Researcher: The target is DecR, a bacterial transcriptional activator that binds DNA; the chain modelled may be only one of its domains. The binder is a nanobody of 125 residues, and both chains are numbered sequentially from their first residue.

Target sequence: MITDKIDKAILSVVQRDGRVTNQSLAEQVNLSTAPCWRRLSKLENRGVVDRYVALLNREHVGLSVMVYIHVSLNDHNANTVEVFDRFVEQSTNILECYSVSGEYDYLLRVVAVDVNALEFFLMKKLLKLEPVRSANTSFVLKQKKYSTALPI

Starting nanobody: QVQLVESGGGVVQPGRSLRLSCAASGSTLPLYVMGWYRQAPGKQRELVASIYIDSGATNYADSVKGRFTISRDNSKNTMYLQMNSLKPEDTAVYYCYAFFRRIEGGIVVQMAMYWGQGTQVTVSS

The two are predicted to dock like this:
Amino acid sequence: MITDKIDKAILSVVQRDGRVTNQSLAEQVNLSTAPCWRRLSKLENRGVVDRYVALLNREHVGLSVMVYIHVSLNDHNANTVEVFDRFVEQSTNILECYSVSGEYDYLLRVVAVDVNALEFFLMKKLLKLEPVRSANTSFVLKQKKYSTALPI
Amino acid sequence: QVQLVESGGGVVQPGRSLRLSCAASGSTLPLYVMGWYRQAPGKQRELVASIYIDSGATNYADSVKGRFTISRDNSKNTMYLQMNSLKPEDTAVYYCYAFFRRIEGGIVVQMAMYWGQGTQVTVSS
């Protein structure tokens, strides 16, 4: 658990602005640049900062359809799970995959250029996996909130 | 919970007929498409026939055109596949599938697809 107040301040800035310069970061947390850089580097080396990425506007890149898919498998043996996991890993249209409790086995977040492309993905890829018994989709009509900033 | 229940499979001699049925229950979404896939040993599942609920439009694989007829009971969520002039090549597990969707304001807002458990059809002398 991160308990140092200066480290928390650094992380708070960085998780909202990954392009912040060392100078700007140091100013925001009231450090000189060398100790600020050293603290951030230590947090990065410890794996507290996982990675840096840009977040794209999916509408602007033509991925107008986003859905959540509940998937049920026929069984849960180790081979079945491995086949499904490999498919997920190889599928660039699947942004998130969670093993979940309840009636369904997995929850997927999937993007596509349109409804026809999504239907193709469901029929020709997902449901062709022999372990998969069903897929139930809910279309995202409006994304009202999305944040990657953790409450620290 | 959605259930698809297939029936009508069995062992028959070449040239004979079978009628498969599939009953869908348990969905709160409107039924959009029903159909049959089949899987022969060592092969992938392939489409056999499908029917669109609203239009009644049908599709058939080339290998079954003229021999198989898909139909639906208008008063039920039950679909039938009449398989005439059966050939050894038709031997497979036949899976019912059902595709449900909800449209609100002209927009697709939910889709769900389900497979049945399958019924064996064996055509041999």

Which part of DecR does the nanobody face?

Modeller: A patch built from a helix and a neighbouring strand. The helix offers mostly greasy side chains, Val115, Leu118, Leu122, Met123 and Leu127, with acidic Glu119 among them. The strand runs from Arg133 to Phe139 and offers polar side chains, exposed backbone and the ring of Phe139. The nanobody meets this patch mainly with its CDR3 loop, helped by a few framework residues. No binding was measured: the structures and the effects on binding are all output from a structure prediction model.

Researcher: Start with Tyr97 in CDR3. Does arginine in place of Tyr97 bring about stronger binding than that of the baseline?

Modeller: No; predicted binding about matches it, so the baseline stays. Tyr97 rests against the target's Met123 on the helix. Arg97 instead makes a side-chain hydrogen bond to the backbone of Met123. One modest contact seems to stand in for another.

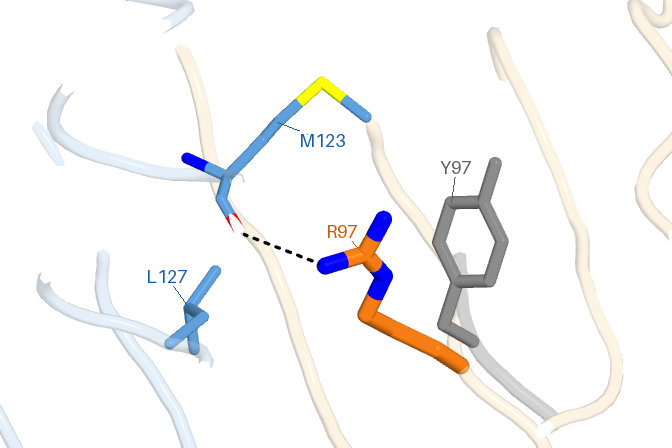
Arginine (orange) in place of Tyr97 (gray), with the target's Met123 and Leu127 in blue. Dashes in these pictures mark polar contacts in a single prediction; only those that persist from model to model count as bonds in the text.

Researcher: What does leucine in place of Met111 do to the interaction with the target?

Modeller: Nothing notable; the predicted interaction holds, and the baseline is unchanged. Met111, in CDR3, lies against Leu118 and Phe139 of the target, while its backbone hydrogen-bonds to Thr137. Leu111 keeps Phe139 and the backbone bonds, and touches Leu122 and Thr137 rather than Leu118. Both side chains are greasy and similar in size, which probably explains the tie.

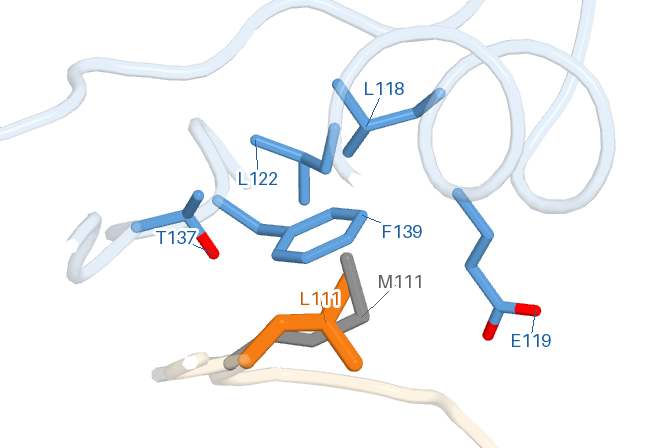
Leucine in place of Met111, near the target's Leu118, Glu119, Leu122, Thr137 and Phe139.

Researcher: In what direction, if any, would isoleucine in place of Val108 move binding to the target?

Modeller: No clear direction; it is expected to stay put, and the baseline remains. Val108, another CDR3 residue, sits against the target's Phe139, and Ile108 does the same. The extra carbon brings no new contact, so a similar result is unsurprising.

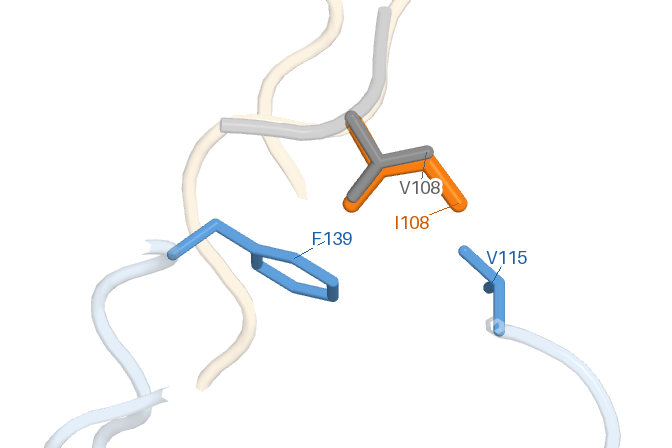
Isoleucine in place of Val108, with the target's Val115 and Phe139.

Researcher: Next door, is histidine in place of Val109 likely to strengthen binding?

Modeller: No, it is probably neutral, and the baseline is kept. Val109 shares a backbone-to-backbone hydrogen bond with the target's Phe139 and rests on Leu141. His109 has only slight contact with Ser138, Phe139 and Leu141, and the hydrogen bond is gone. On contacts alone a loss might be expected; they don't explain why the prediction shows none.

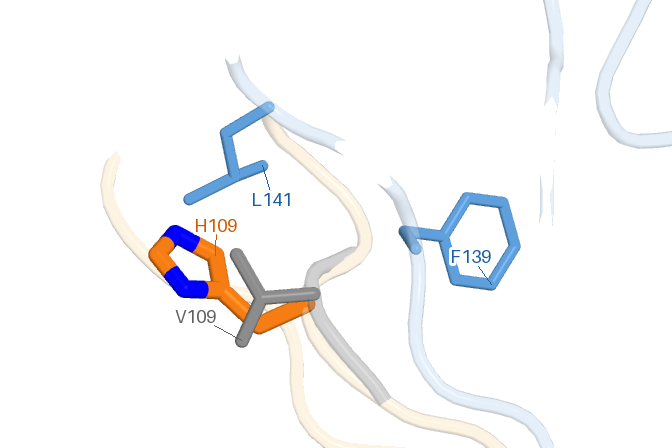
Histidine in place of Val109, with the target's Phe139 and Leu141.

Researcher: If tyrosine took the place of Phe99, would binding to the target suffer?

Modeller: No, binding is predicted to improve by a large margin, and this design becomes the baseline. Phe99, in CDR3, lies against the target's Glu119 on the helix but cannot hydrogen-bond through its side chain. Tyr99 keeps that contact and adds a hydrogen bond to Glu119. The added hydroxyl, facing an acidic partner, is the likely reason.

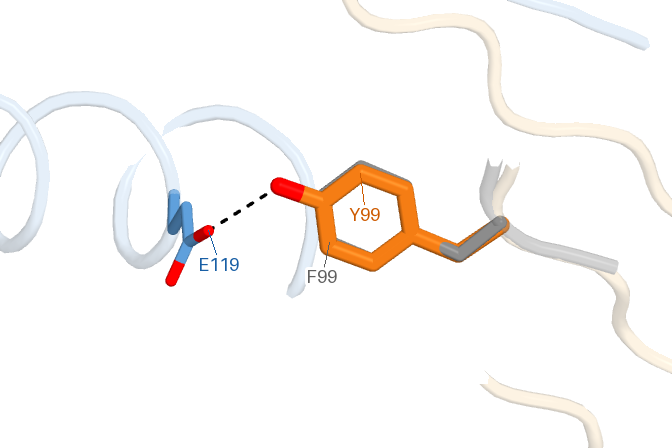
Tyrosine in place of Phe99, with the target's Glu119.

Researcher: With Tyr99 in the baseline, does arginine in place of Tyr97 now bring about stronger binding?

Modeller: No, the model expects weaker binding, and the Tyr99 baseline stands. Arg97 makes only slight contact with the target's Met123, without the hydrogen bond seen earlier. Two framework contacts also go: Tyr37 against Met123, and a backbone hydrogen bond from Arg45 to Lys128. The same substitution was neutral beside Phe99, so its effect seems to depend on its surroundings. Here, a charged side chain may suit greasy Met123 less well than an aromatic ring.

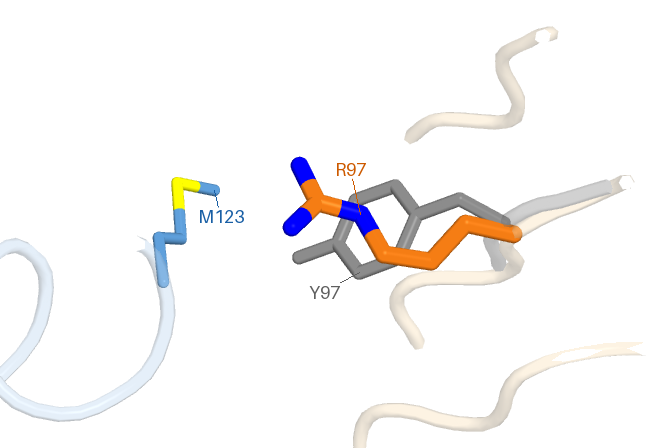
Arginine in place of Tyr97 in the Tyr99 design, with the target's Met123.

Researcher: What does serine in place of Ala112 do to the interaction?

Modeller: Nothing notable in the prediction; the interaction holds and the baseline stays. Ala112, in CDR3, touches the target's Asn136. Ser112 keeps that contact and adds a hydrogen bond to Asn136, but Gln110 of the nanobody loses its own hydrogen bond to the same residue. The exchange looks roughly even.

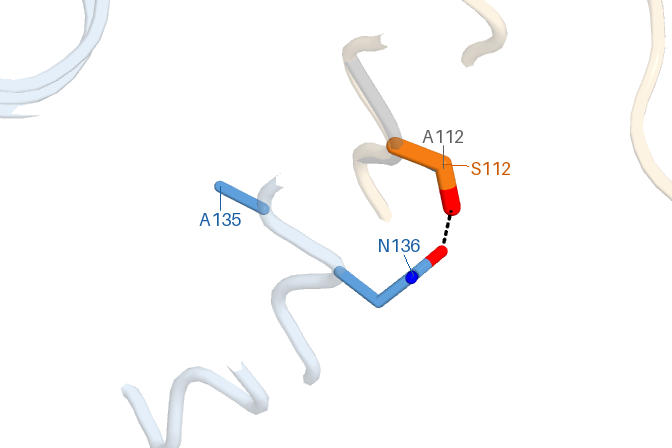
Serine in place of Ala112, with the target's Ala135 and Asn136.

Researcher: In what direction would asparagine in place of Gln110 move binding?

Modeller: Upward, by the model's estimate, and plainly so; this design, with Tyr99 and Asn110, is the new baseline. Gln110 hydrogen-bonds to the target's Asn136. The shorter Asn110 instead hydrogen-bonds to the backbone of Thr137. Around it, Val108 gains contact with Val115, while Met111 gains contact with Leu122 and a backbone hydrogen bond to Thr137. Tyr37 loses Met123. Asparagine keeps the amide group on a shorter side chain, which may let the loop settle better against the strand.

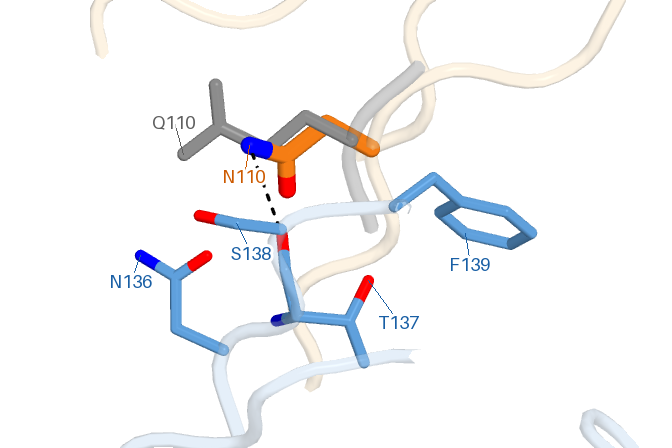
Asparagine in place of Gln110, with the target's Asn136, Thr137, Ser138 and Phe139.

Researcher: Is leucine in place of Tyr114 likely to strengthen binding?

Modeller: No, it probably weakens it, so the baseline is retained. Tyr114, near the end of CDR3, rests on the target's Ser134 and hydrogen-bonds to Asn136. Leu114 still touches Ser134, but its side chain cannot form the hydrogen bond. Asn110 also loses its bond to the Thr137 backbone, and Met111 its contact with Leu122. The missing polar group is a plausible cause.

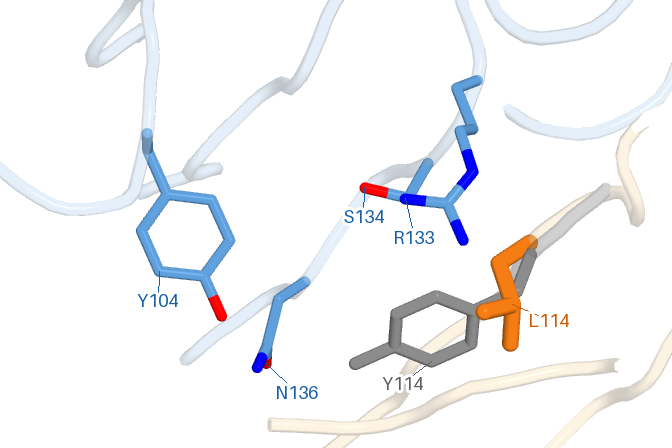
Leucine in place of Tyr114, with the target's Tyr104, Arg133, Ser134 and Asn136.

Researcher: If serine took the place of Met111, would binding suffer?

Modeller: Yes, binding is predicted to suffer badly, and the baseline stays. Met111 now lies against the target's Leu122 and Phe139. Ser111 touches neither and keeps only the backbone-to-backbone hydrogen bond with Thr137. Val108 also loses Val115, and Asn110 its bond to the Thr137 backbone. Serine is small and polar, so it probably cannot fill this greasy spot as methionine does, or as leucine did.

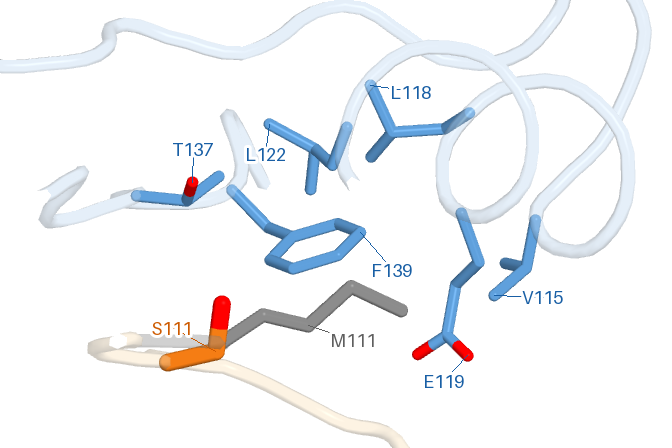
Serine in place of Met111, with the target's Val115, Leu118, Glu119, Leu122, Thr137 and Phe139.

Researcher: Glu119 is acidic. Does arginine in place of Tyr99 bring about stronger binding than the baseline's?

Modeller: No, much weaker binding is predicted, and Tyr99 stays. Arg99 does form a salt bridge with Glu119 and touches Met123. Elsewhere, Gln39 gains a hydrogen bond to Glu130 and Asn110 one to Ser138. But Val108 loses Val115, Met111 its backbone hydrogen bond to Thr137, and Tyr114 its hydrogen bond to Asn136. Opposite charge at this spot apparently doesn't make up for the disturbance along the loop.

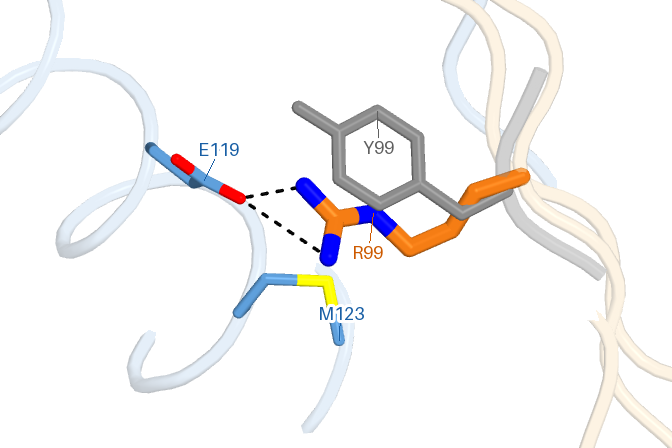
Arginine in place of Tyr99, with the target's Glu119 and Met123.

Researcher: What does glycine in place of Tyr114 do to the interaction?

Modeller: It loosens the interaction, according to the model, and the baseline is kept. Gly114 has no side chain to reach Asn136 and only grazes Arg133 and Ser134. Met111 loses Leu122 and its backbone hydrogen bond to Thr137, and the framework's Trp115 loses its contact with Leu127. The nanobody's Gln1 gains hydrogen bonds to Ser72 and the Glu103 backbone, plus contact with Tyr104. Those gains evidently don't offset the lost tyrosine side chain.

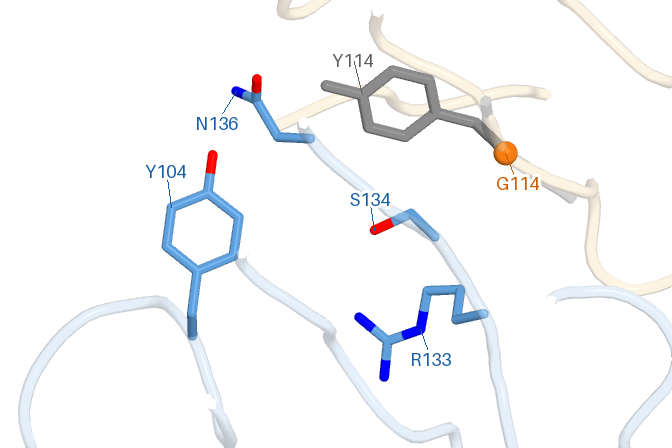
Glycine in place of Tyr114, with the target's Tyr104, Arg133, Ser134 and Asn136.

Researcher: In what direction would proline in place of Val109 move binding?

Modeller: Sharply downward in the prediction; the baseline remains. Val109 holds a backbone-to-backbone hydrogen bond with the target's Phe139. Pro109 loses it, though it touches Val115 and Phe139. Val108 shifts from Val115 to Leu141, Gln39 gains a hydrogen bond to Glu130, and Arg101 gains a salt bridge with Glu119. The lost bond cannot be the whole story, because histidine lost it too, in the starting design, at no predicted cost. Proline's stiffness may add to the harm.

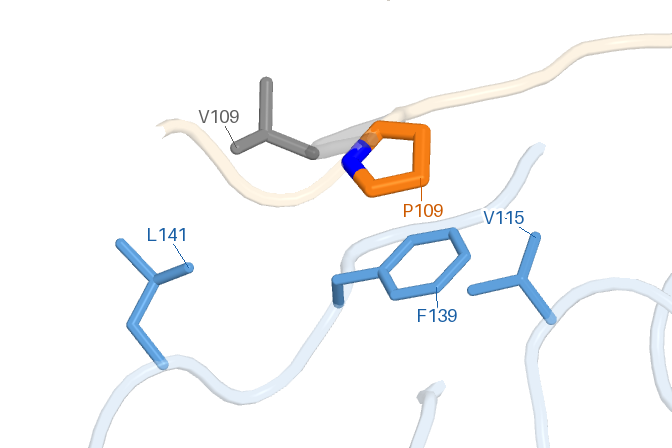
Proline in place of Val109, with the target's Val115, Phe139 and Leu141.

Researcher: Is aspartate in place of Tyr114 likely to strengthen binding?

Modeller: No, it probably weakens it, and Tyr114 stays in the baseline. Asp114 still touches the target's Ser134, but the hydrogen bond to Asn136 disappears. No other contact changes are seen. Aspartate is polar, yet smaller than tyrosine and without its ring, so polarity alone seems not to be enough here.

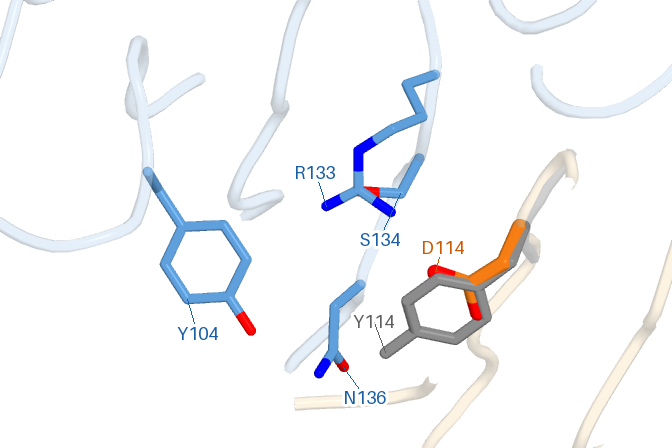
Aspartate in place of Tyr114, with the target's Tyr104, Arg133, Ser134 and Asn136.

Researcher: If leucine took the place of Asn110, would binding suffer?

Modeller: Yes, it is expected to suffer, so Asn110 is retained. Leu110 lies against the target's Ser138 but cannot replace the side-chain hydrogen bond to the Thr137 backbone. Met111 also loses Leu122. A greasy side chain is probably a poor match for this polar stretch of strand.

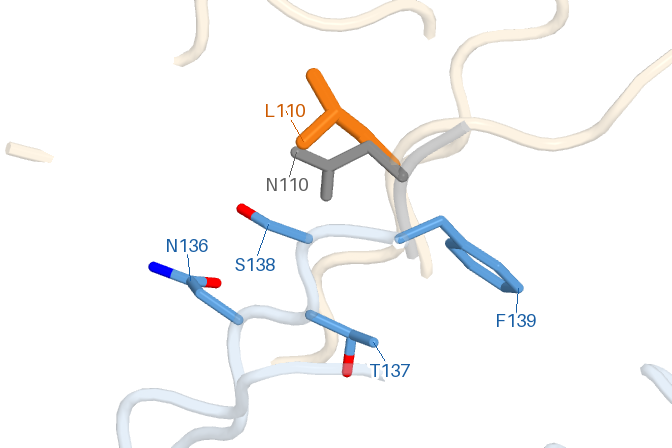
Leucine in place of Asn110, with the target's Asn136, Thr137, Ser138 and Phe139.

Researcher: Does phenylalanine in place of Tyr99 bring about stronger binding, now that Asn110 is present?

Modeller: No, the model predicts much weaker binding, and the baseline holds. Phe99 keeps its contact with Glu119 but loses the hydrogen bond, and Met111 loses Leu122. This reverses the earlier change from phenylalanine to tyrosine, and the large effect reverses with it. Both comparisons point to the hydroxyl.

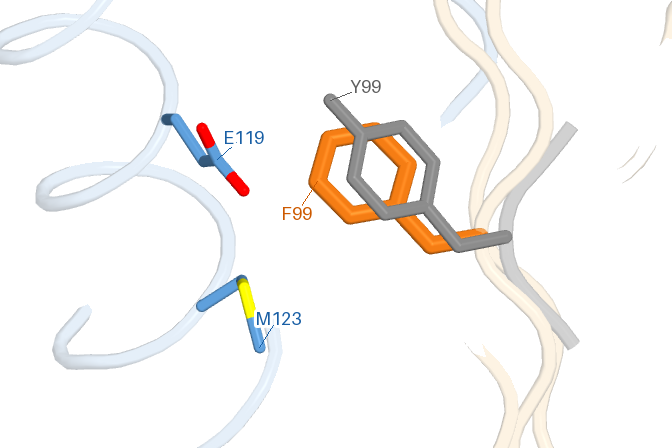
Phenylalanine in place of Tyr99, with the target's Glu119 and Met123.

Researcher: And tryptophan in place of Ala112: what does it do to the interaction?

Modeller: It loosens it, by the model's reckoning, and the baseline is unchanged. Trp112 still touches the target's Asn136, as Ala112 does. Met111 gains contact with Glu119 and Gln39 a hydrogen bond to Glu130, but Val108 loses Val115, and Met111 loses both Leu122 and its backbone hydrogen bond to Thr137. Tryptophan's bulk probably pushes neighbouring residues out of place.

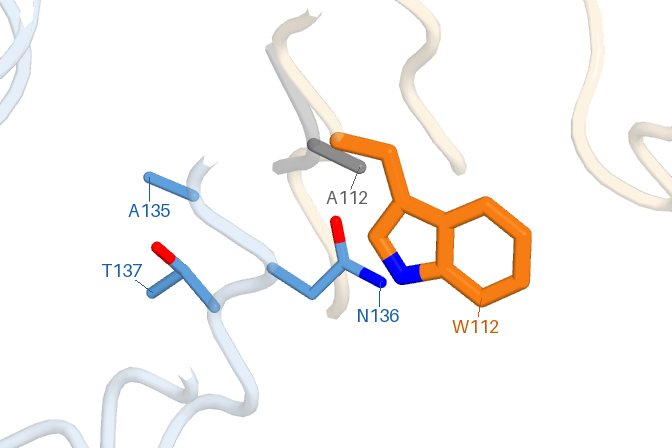
Tryptophan in place of Ala112, with the target's Ala135, Asn136 and Thr137.

Researcher: Which design is best overall, then?

Modeller: The one carrying tyrosine at 99 and asparagine at 110. It is predicted to bind far better than the starting nanobody, though the model is only moderately confident in its interface.

Best design: QVQLVESGGGVVQPGRSLRLSCAASGSTLPLYVMGWYRQAPGKQRELVASIYIDSGATNYADSVKGRFTISRDNSKNTMYLQMNSLKPEDTAVYYCYAYFRRIEGGIVVNMAMYWGQGTQVTVSS

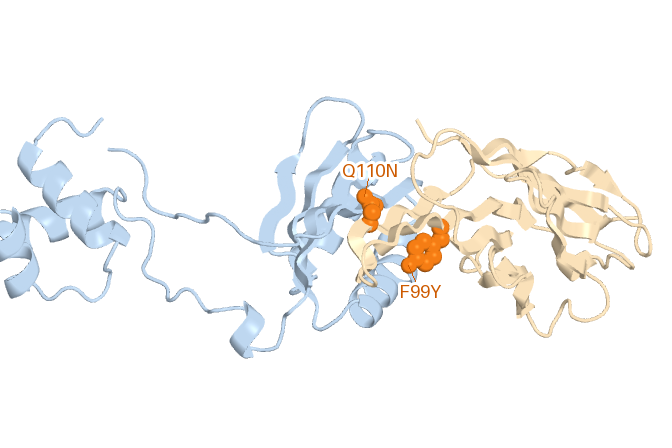
The whole complex, with the target in pale blue, the nanobody in pale orange and the side chains that differ from the start as orange spheres.

Researcher: What does this target want from a binder?

Modeller: The predictions favor a CDR3 loop that lays greasy side chains on the helix and hydrogen-bonds along the strand.

Position 99 matters most clearly. It wants an aromatic ring with a hydroxyl, to touch and hydrogen-bond to Glu119; phenylalanine and arginine both fall far short. Position 111 wants a greasy side chain of middling size, facing Leu122 and Phe139. Methionine and leucine come out level in the starting design, while serine does badly in the later one.

Position 110 favors a short amide that reaches the Thr137 backbone: asparagine beats glutamine and leucine. Position 114 favors tyrosine, which touches Ser134 and bonds to Asn136; leucine, glycine and aspartate all lose that bond and all do worse.

Position 112 should stay small, since serine is tolerated and tryptophan is not. At 108, valine and isoleucine serve equally well. At 109, avoid proline; histidine was neutral, but only in the starting design. Arginine at 97 is a risk, neutral in one setting and harmful in another.

Met113 and Trp115 also make many of the contacts, with Leu122, Met123, Leu127, Arg133 and Ala135, but neither was varied, so their importance is only presumed. The broader caution is that a new salt bridge or hydrogen bond may not pay if it disturbs the rest of the loop.